User: The target is a YubB ferredoxin-like domain-containing protein from Sulfobacillus.

Target sequence: MPNWCTNTLTITGPSSLVSQWAQTMQGSSVSWPDAGDADVVPAVLPLCFHRGVPIPADIVRQGFSPAGYDWCRRHWGTKWEPREFAENVPEVSVQPDGSATAFYRFDTAWSPPLAWLHTVAAHWPALTFALEYEEPDNAVSGDALWRDGQCVRRMAF

Starting nanobody, numbered sequentially: EVQLVESGGGLVQPGGSLRLSCAASGRIFNIYVIGWYRQAPGKGRELVAGIRVSGGRTGYADSVKGRFTISRDNAKNTLYLQMNSLRPEDTAVYYCAFRPRLTPGSYAEDYYYWGQGTLVTVSS

Backbone model:
């Protein structure tokens, strides 16, 4: 089993755009041909990395080991979809000024999804993204902020 | 109310050293990171160094790693930034700030408190 990295992700922006983002990122991931038999039913995830940064069909056909693994590590920064979501994610809060926040808490295998966020934030420049992450057993922790499509804060502790 | 007061800025030659201090007063709750930030003329604020409140681990921006050291004295409720081997590009107003942990309803970019800043000028 991997060491689990716990992530807290907050998205802020215009209320309609936050809602659109959350709907876009909800969905099911791929089924890997080398993951076993056909009894695997893809869950609908409240945050799905494949929805934000899709795995190419050619990579899916090759299977997870090693093609899918290598691809996800490079493009997501972590090998699997998010797991162990907090209850009621995303928590959406609407502010009087017409802005909103969406809050997610989830686990990733070994490492935070920094590469995924780098790509997603660039595609959604009107949204601000903040990530806090921690995996204490291997001393992996830090935070990052994307604003205007660019990473403007990155700190590893 | 919480107040942060930076001090220790000044004019220094390239290669020189300065030590910045940030004195905190008042009650401080739910703080994730205590950090030093800087803002050069015409640029946005950038993170320079931070300390996690839990566990005391430190982190640095690549541009200052090996030259700057962040520390704190919990007895004095004071944060320090030791700046060595200063360069002209380190010229900026330096701020300390307390950053809360992300929670439901908080904005992605939010800070509890900022100090007023202290100017560091590195010039020959």
């Amino acid at each position: 089993m991997p060491n689990w990295c716990t992530n807290t992700l907050t998205i802020t922006g215009p209320s309609s755009l936050v809602s659109q983002w959350a709907q876009t990122m909800q969905g099911s991931s791929v089924s890997w041909p080398d993951a076993g038999d056909a009894d695997v039913v893809p869950a609908v995830l409240p945050l799905c990395f494949h929805r934000g940064v899709p795995i190419p069909a050619d990579i899916v056909r090759q299977g997870f080991s090693p093609a899918g693994y290598d691809w996800c590590r490079r493009h997501w920064g972590t090998k699997w979809e998010p797991r162990e979501f907090a209850e009621n994610v995303p928590e959406v809060s609407v502010q009087p000024d017409g802005s909103a926040t969406a809050f997610y808490r989830f686990d990733t295998a070994w490492s935070p999804p920094l590469a995924w966020l780098h790509t997603v934030a660039a595609h959604w420049p009107a949204l601000t993204f903040a990530l806090e992450y921690e995996e204490p057993d291997n001393a992996v922790s830090g935070d990052a902020l994307w604003r205007d499509g660019q990473c403007v804060r990155r700190m590893a502790f | 109310e919480v107040q942060l007061v930076e001090s220790g800025g000044g004019l220094v030659q390239p290669g020189g050293s300065l030590r910045l201090s940030c004195a905190a007063s008042g009650r401080i709750f739910n703080i994730y990171v205590i950090g030093w930030y800087r803002q050069a003329p015409g640029k946005g604020r950038e993170l320079v160094a931070g300390i996690r409140v839990s566990g005391g681990r430190t982190g640095y921006a690549d541009s200052v790693k090996g030259r700057f050291t962040i520390s704190r004295d919990n007895a004095k409720n004071t944060l320090y930034l030791q700046m060595n081997s200063l360069r002209p590009e380190d010229t900026a107003v330096y701020y300390c700030a307390f950053r809360p942990r992300l929670t439901p309803g908080s904005y992605a970019e939010d800070y509890y408190y900022w100090g007023q800043g202290t100017l560091v000028t590195v010039s020959s």

Model: Every structure and binding outcome here is a computed prediction, not a measurement.

User: Which way does binding move for the mutant with R57I, L102A, G105Q and Y107Q?

Model: Sharply downward, by prediction. In the binder's CDR3, Leu102 packs against target Thr8, Thr10, Ala130 and Glu132, and Tyr107 against target Thr12 and Gln95; their replacements only graze the surface. In CDR2, Ile57 loses arginine's hydrogen bonds to the target backbone. Any of these losses could contribute, and the start remains the baseline.

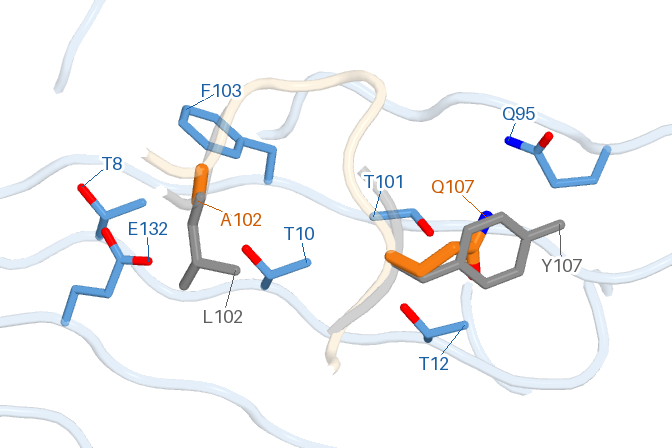
L102A and Y107Q near target Thr8, Thr10, Thr12 and Gln95, with old side chains gray, new ones orange and target residues blue. Each close-up shows one of several predicted models, with close polar atoms joined by dashes; the description keeps to bonds found in a majority of the models.

User: Is the A108P mutant worth synthesizing for tighter binding?

Model: No, it is predicted to bind worse. The binder's Ala108, in CDR3, packs on target Thr10, Thr128 and Phe129 and makes a backbone hydrogen bond to target Thr12. Proline, which has no backbone NH, loses that bond and settles on target Ala130 and Leu145, apparently a poor trade in this loop.

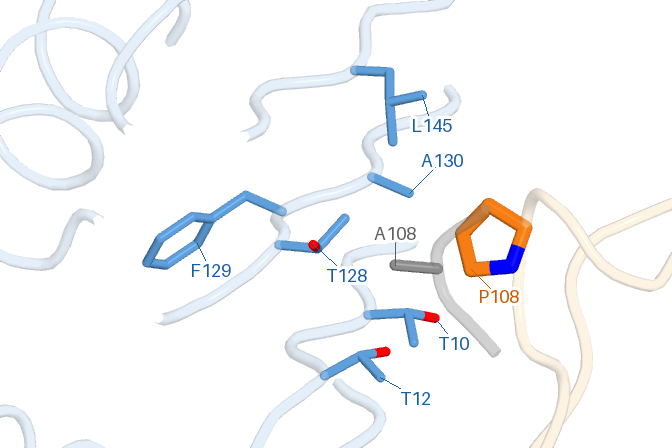
A108P with target Thr10, Thr12, Ala130 and Leu145.

User: Does combining Y32K, L102T, P104R and G105F gain or lose affinity?

Model: It loses a great deal of predicted affinity. In the baseline, the binder's CDR1 Tyr32 rests on target Glu132 and Asp143, and its Pro104 on target Glu91 and Phe103. Replacing both rings along with Leu102 may strip too much packing, but the mutant has no reliable pose to examine.

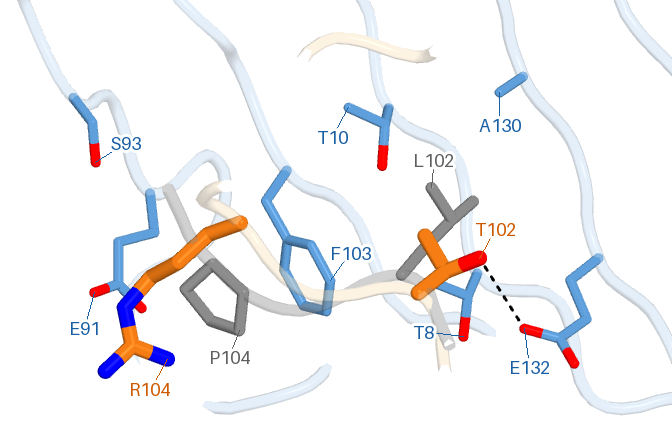
L102T and P104R near target Thr10, Glu91, Phe103 and Glu132.

User: Would R101P, T103S, Y107S and Y111N together raise or lower binding?

Model: Raise it, the prediction says, making this the new baseline. These CDR3 substitutions give up Arg101's salt bridge to target Glu132 and Tyr107's packing. However, binder Leu102 now also reaches target Leu131, and binder Gly105 forms a backbone hydrogen bond to target Ser93. The loop may sit better, though no single substitution can be credited.

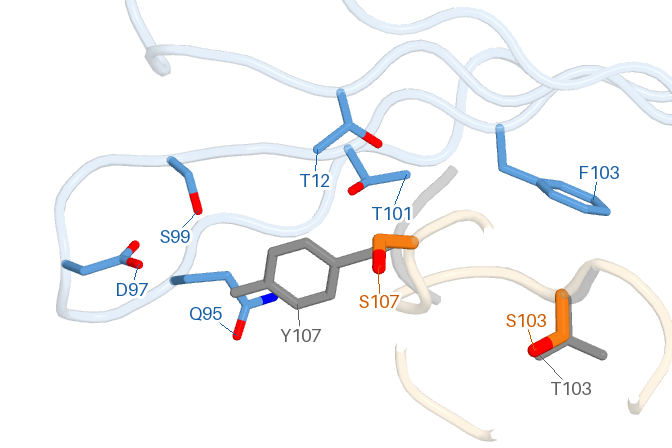
Y107S and T103S near target Thr12, Gln95 and Phe103.

User: In which direction does P104Y shift binding?

Model: Downward in the model, so the baseline stays. The binder's Pro104 packs on target Glu91 and Phe103. Tyrosine keeps the glutamate contact but trades the phenylalanine for target Ser93, and the neighboring Gly105 loses its hydrogen bond. Proline's compact, rigid ring probably suits this turn better.

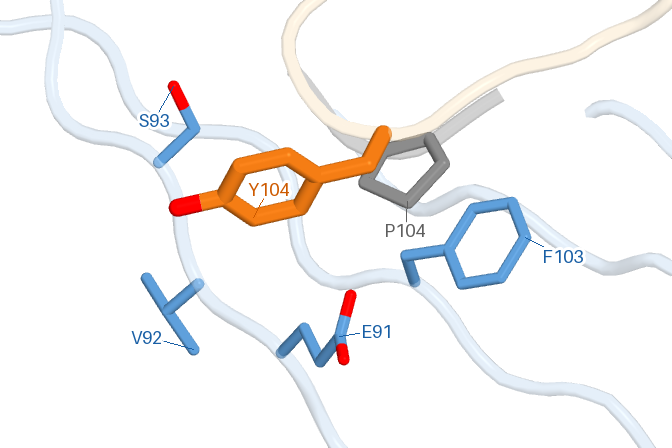
P104Y with target Glu91, Ser93 and Phe103.

User: Is a mutant with G50P, R52S, G105S and Y112F worth making?

Model: No, its predicted binding is far worse, and no convincing pose emerges. Serine cannot reproduce the salt bridge from CDR2 Arg52 to target Glu134, and phenylalanine lacks the hydroxyl of binder Tyr112, which hydrogen-bonds to target Arg153. Proline might also distort the binder's strand at position 50.

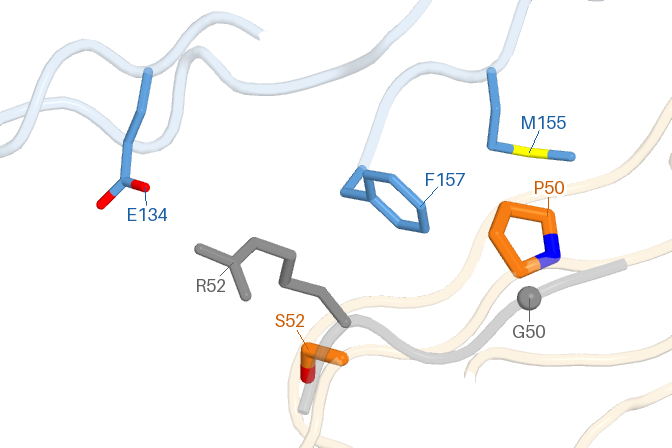
R52S and G50P, laid onto the baseline's pose, near target Glu134, Met155 and Phe157.

User: Does V33S gain or lose affinity against the baseline?

Model: It gains predicted affinity and becomes the baseline. The binder's Val33, in CDR1, packs on target Phe157. Serine hardly reaches that ring, but the adjacent binder Tyr32 now packs against it. The smaller side chain may make room for the aromatic pair to meet.

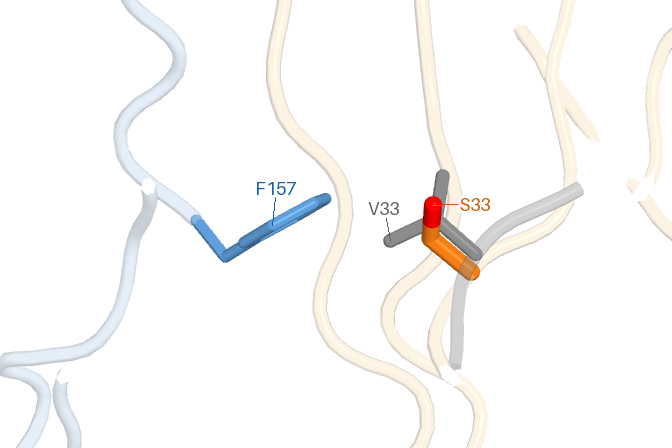
V33S beside target Phe157.

User: Should I28L, F29T, G105Y and A108P raise or lower binding?

Model: They are expected to raise it, and all four carry forward. Binder positions 28 and 29 make no lasting target contact. Tyr105 hydrogen-bonds to target Glu91, while binder Pro104 takes over the backbone bond to target Ser93. Pro108 packs on target Ala130 and Leu145. Unlike in the starting design, the alanine it replaces is only loosely engaged, so proline may cost less here, though its own effect is not isolated.

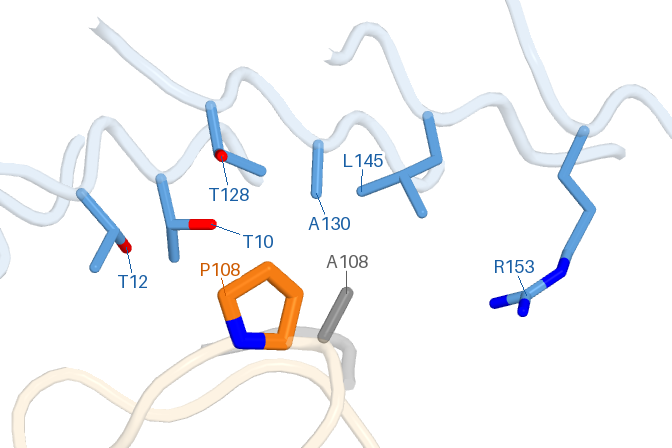
A108P with target Thr12, Ala130 and Leu145.

User: Which way does binding go with P101R, Y105D, P108A and E109D?

Model: Steeply downward, as modelled. The binder's Asp105 loses tyrosine's hydrogen bond to target Glu91. Ala108 regains the backbone bond to target Thr12, and Asp109 keeps the salt bridge to target Arg147, but both lose their packing on target Leu145. Restoring binder Arg101 does not restore its salt bridge. Lost packing and an acid near target Glu91 are plausible causes.

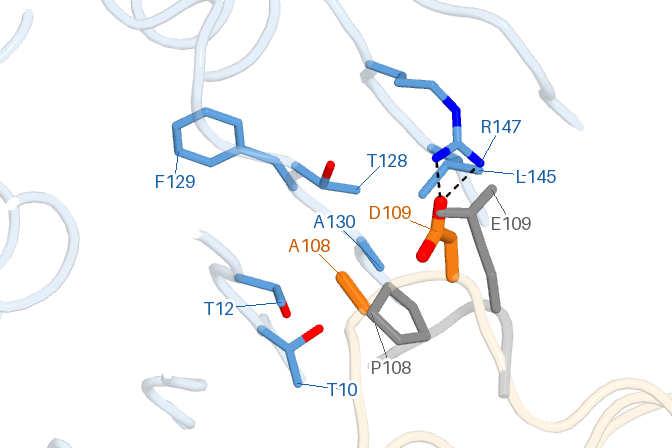
P108A and E109D near target Thr12, Leu145 and Arg147.

User: Would Y32R, G50F, R57H and Y105K be worth synthesizing together?

Model: No, this mutant is predicted to bind much worse. Binder Arg32 forms salt bridges to target Glu132 and Asp143, and binder Phe50 packs on target Met155 and Phe157. Yet tyrosine's broad packing at position 32 shrinks, His57 loses the bonds to the target backbone, and Lys105 loses the bond to target Glu91. The new contacts apparently cannot compensate.

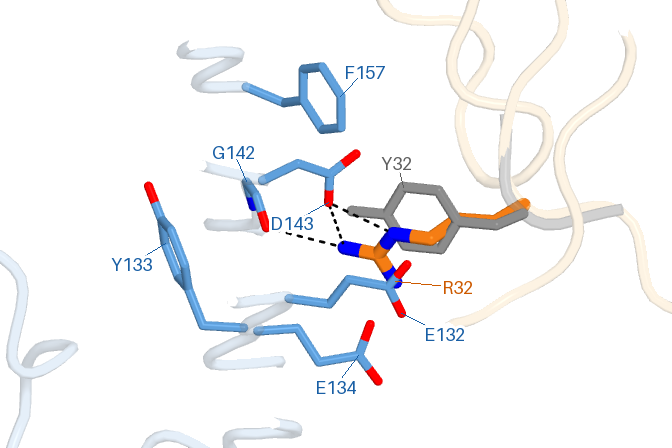
Y32R with target Glu132, Gly142, Asp143 and Phe157.

User: Is affinity gained or lost with Y32K, S103T, Y105N and D110E?

Model: Lost, by a wide predicted margin. Binder Lys32 packs only on target Glu132, giving up tyrosine's hydrogen bonds to target Gly142 and Asp143. Binder Asn105 bonds to target Ser93 instead of Glu91, while the other substitutions change little at the interface. Positive charge seems a poor substitute for Tyr32, although this is not tested alone.

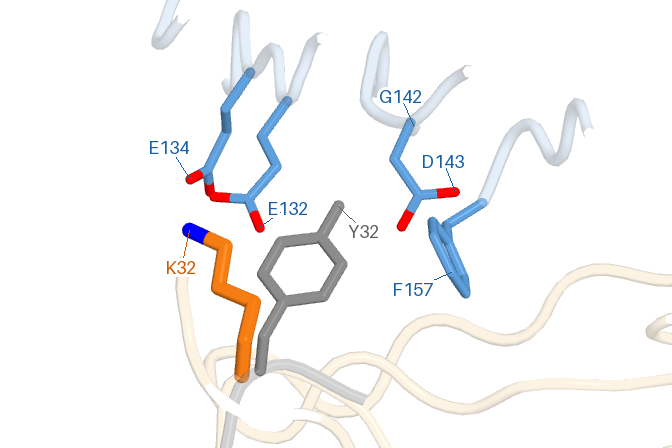
Y32K with target Glu132, Gly142 and Asp143.

User: Would Y32I, R57Q, L102H and E109W be expected to raise or lower binding?

Model: Lower it greatly, with no dependable pose predicted. Each replaces a binder residue with substantial target contacts, including Glu109, whose salt bridge to target Arg147 tryptophan cannot make. The blame cannot be apportioned.

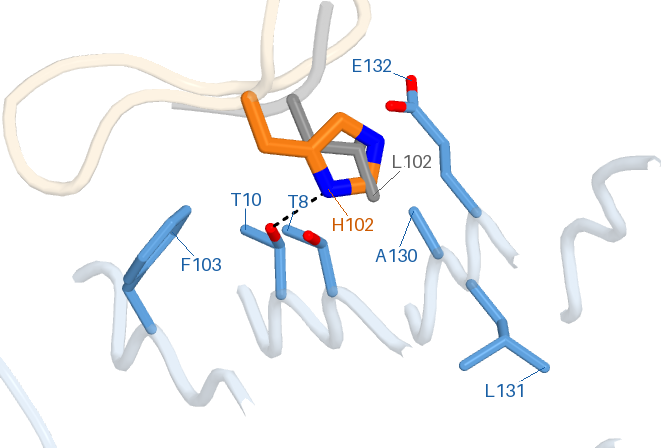
L102H near target Thr8, Thr10, Ala130 and Glu132.

User: What direction does binding take with L102T alone?

Model: Strongly downward, by prediction. Binder Thr102 keeps the backbone hydrogen bond to target Glu132 and adds a hydrogen bond to target Thr10, but loses leucine's packing on target Thr8, Ala130 and Leu131. This isolated change suggests that covering the patch with a sizeable nonpolar side chain matters more than an extra polar bond.

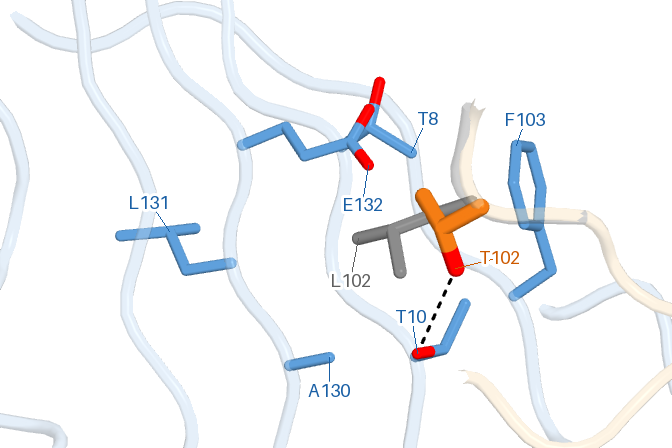
L102T with target Thr8, Thr10, Ala130, Leu131 and Glu132.

User: Is the mutant with Y32R, G50S, L102H and S107D worth making?

Model: No, it is expected to bind far worse, and its placement on the target is uncertain. Binder Gly50 and Ser107 only brush the target in the baseline, so losing the well-packed Tyr32 and Leu102 is the likelier explanation.

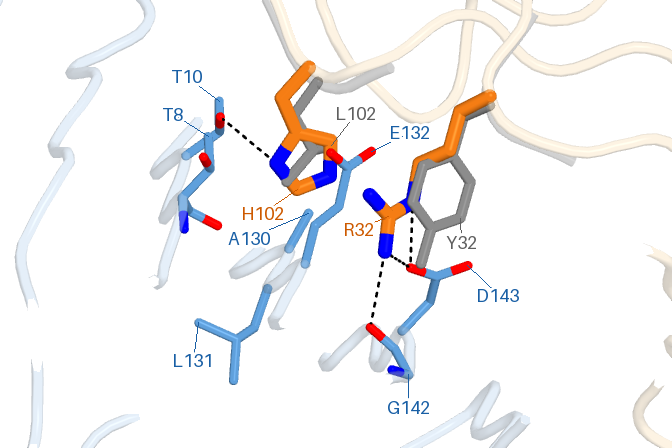
L102H and Y32R near target Thr10, Glu132 and Asp143.

User: Does S103I gain or lose affinity?

Model: It loses heavily in the prediction. Both serine and isoleucine at this CDR3 position make only glancing contact with target Thr10 and Phe103, and binder Tyr105 even gains packing on target Ser93. The contacts do not explain the drop.

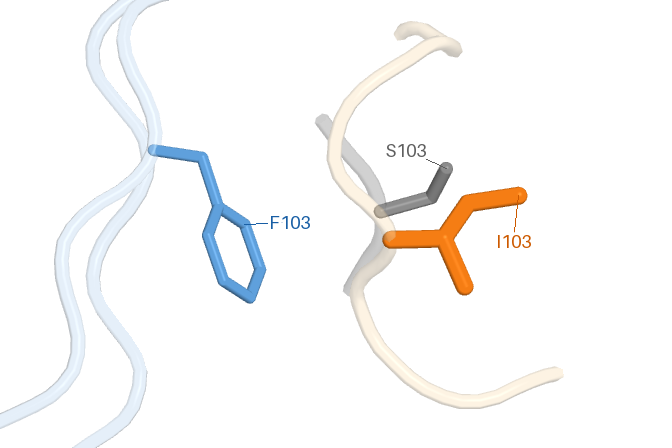
S103I beside target Phe103.

User: Would P101R, L102S, P104R and Y105F raise or lower binding?

Model: Lower it substantially, according to the prediction, which yields no trustworthy pose. The binder loses Leu102's nonpolar bulk, two prolines that may brace CDR3, and the Tyr105 hydroxyl facing target Glu91. The baseline stands.

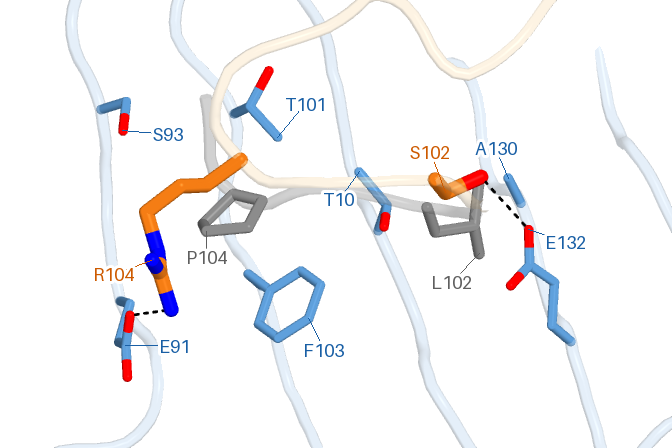
L102S and P104R near target Thr10, Glu91, Phe103 and Glu132.

User: Which design is best overall, and what does this target want?

Model: The best carries I28L, F29T, V33S, R101P, T103S, G105Y, Y107S, A108P and Y111N. It is predicted to bind far better than the start, with a confidently modelled interface.

Final sequence: EVQLVESGGGLVQPGGSLRLSCAASGRLTNIYSIGWYRQAPGKGRELVAGIRVSGGRTGYADSVKGRFTISRDNAKNTLYLQMNSLRPEDTAVYYCAFRPPLSPYSSPEDNYYWGQGTLVTVSS

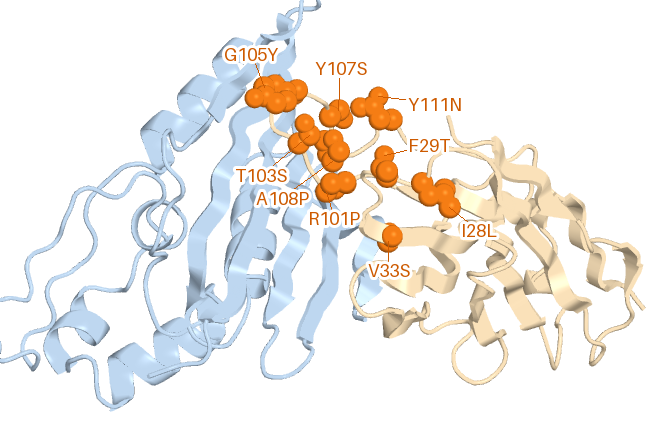
The final complex, with the target pale blue, the binder pale orange and side chains that differ from the start as orange spheres.

The predictions favor a binder that packs closely against the target's strands. Single substitutions give the clearest evidence: leucine at binder position 102 to cover the patch around target Thr8, Thr10 and Ala130, proline at 104 against target Phe103, and small serines at 33 and 103.

Evidence from combined substitutions favors keeping binder Tyr32 against target Glu132, Asp143 and Phe157, and Tyr105 bonded to target Glu91. Binder Pro108 fits over target Ala130 and Leu145 in the final loop, though it is unfavorable alone in the starting one.

The modelled interface also pairs binder Arg52 with target Glu134, binder Arg99 with target Glu132 and Asp143, and binder Glu109 with target Arg147. Binder Arg57 hydrogen-bonds to the target backbone, binder Tyr112 to target Arg153, and framework Leu47 packs on target Arg153 and Met155.

The predictions argue against smaller or polar residues at binder position 102, isoleucine at 103, bulky residues at 104, and trading Tyr32 for a positive charge merely because the nearby target surface is acidic.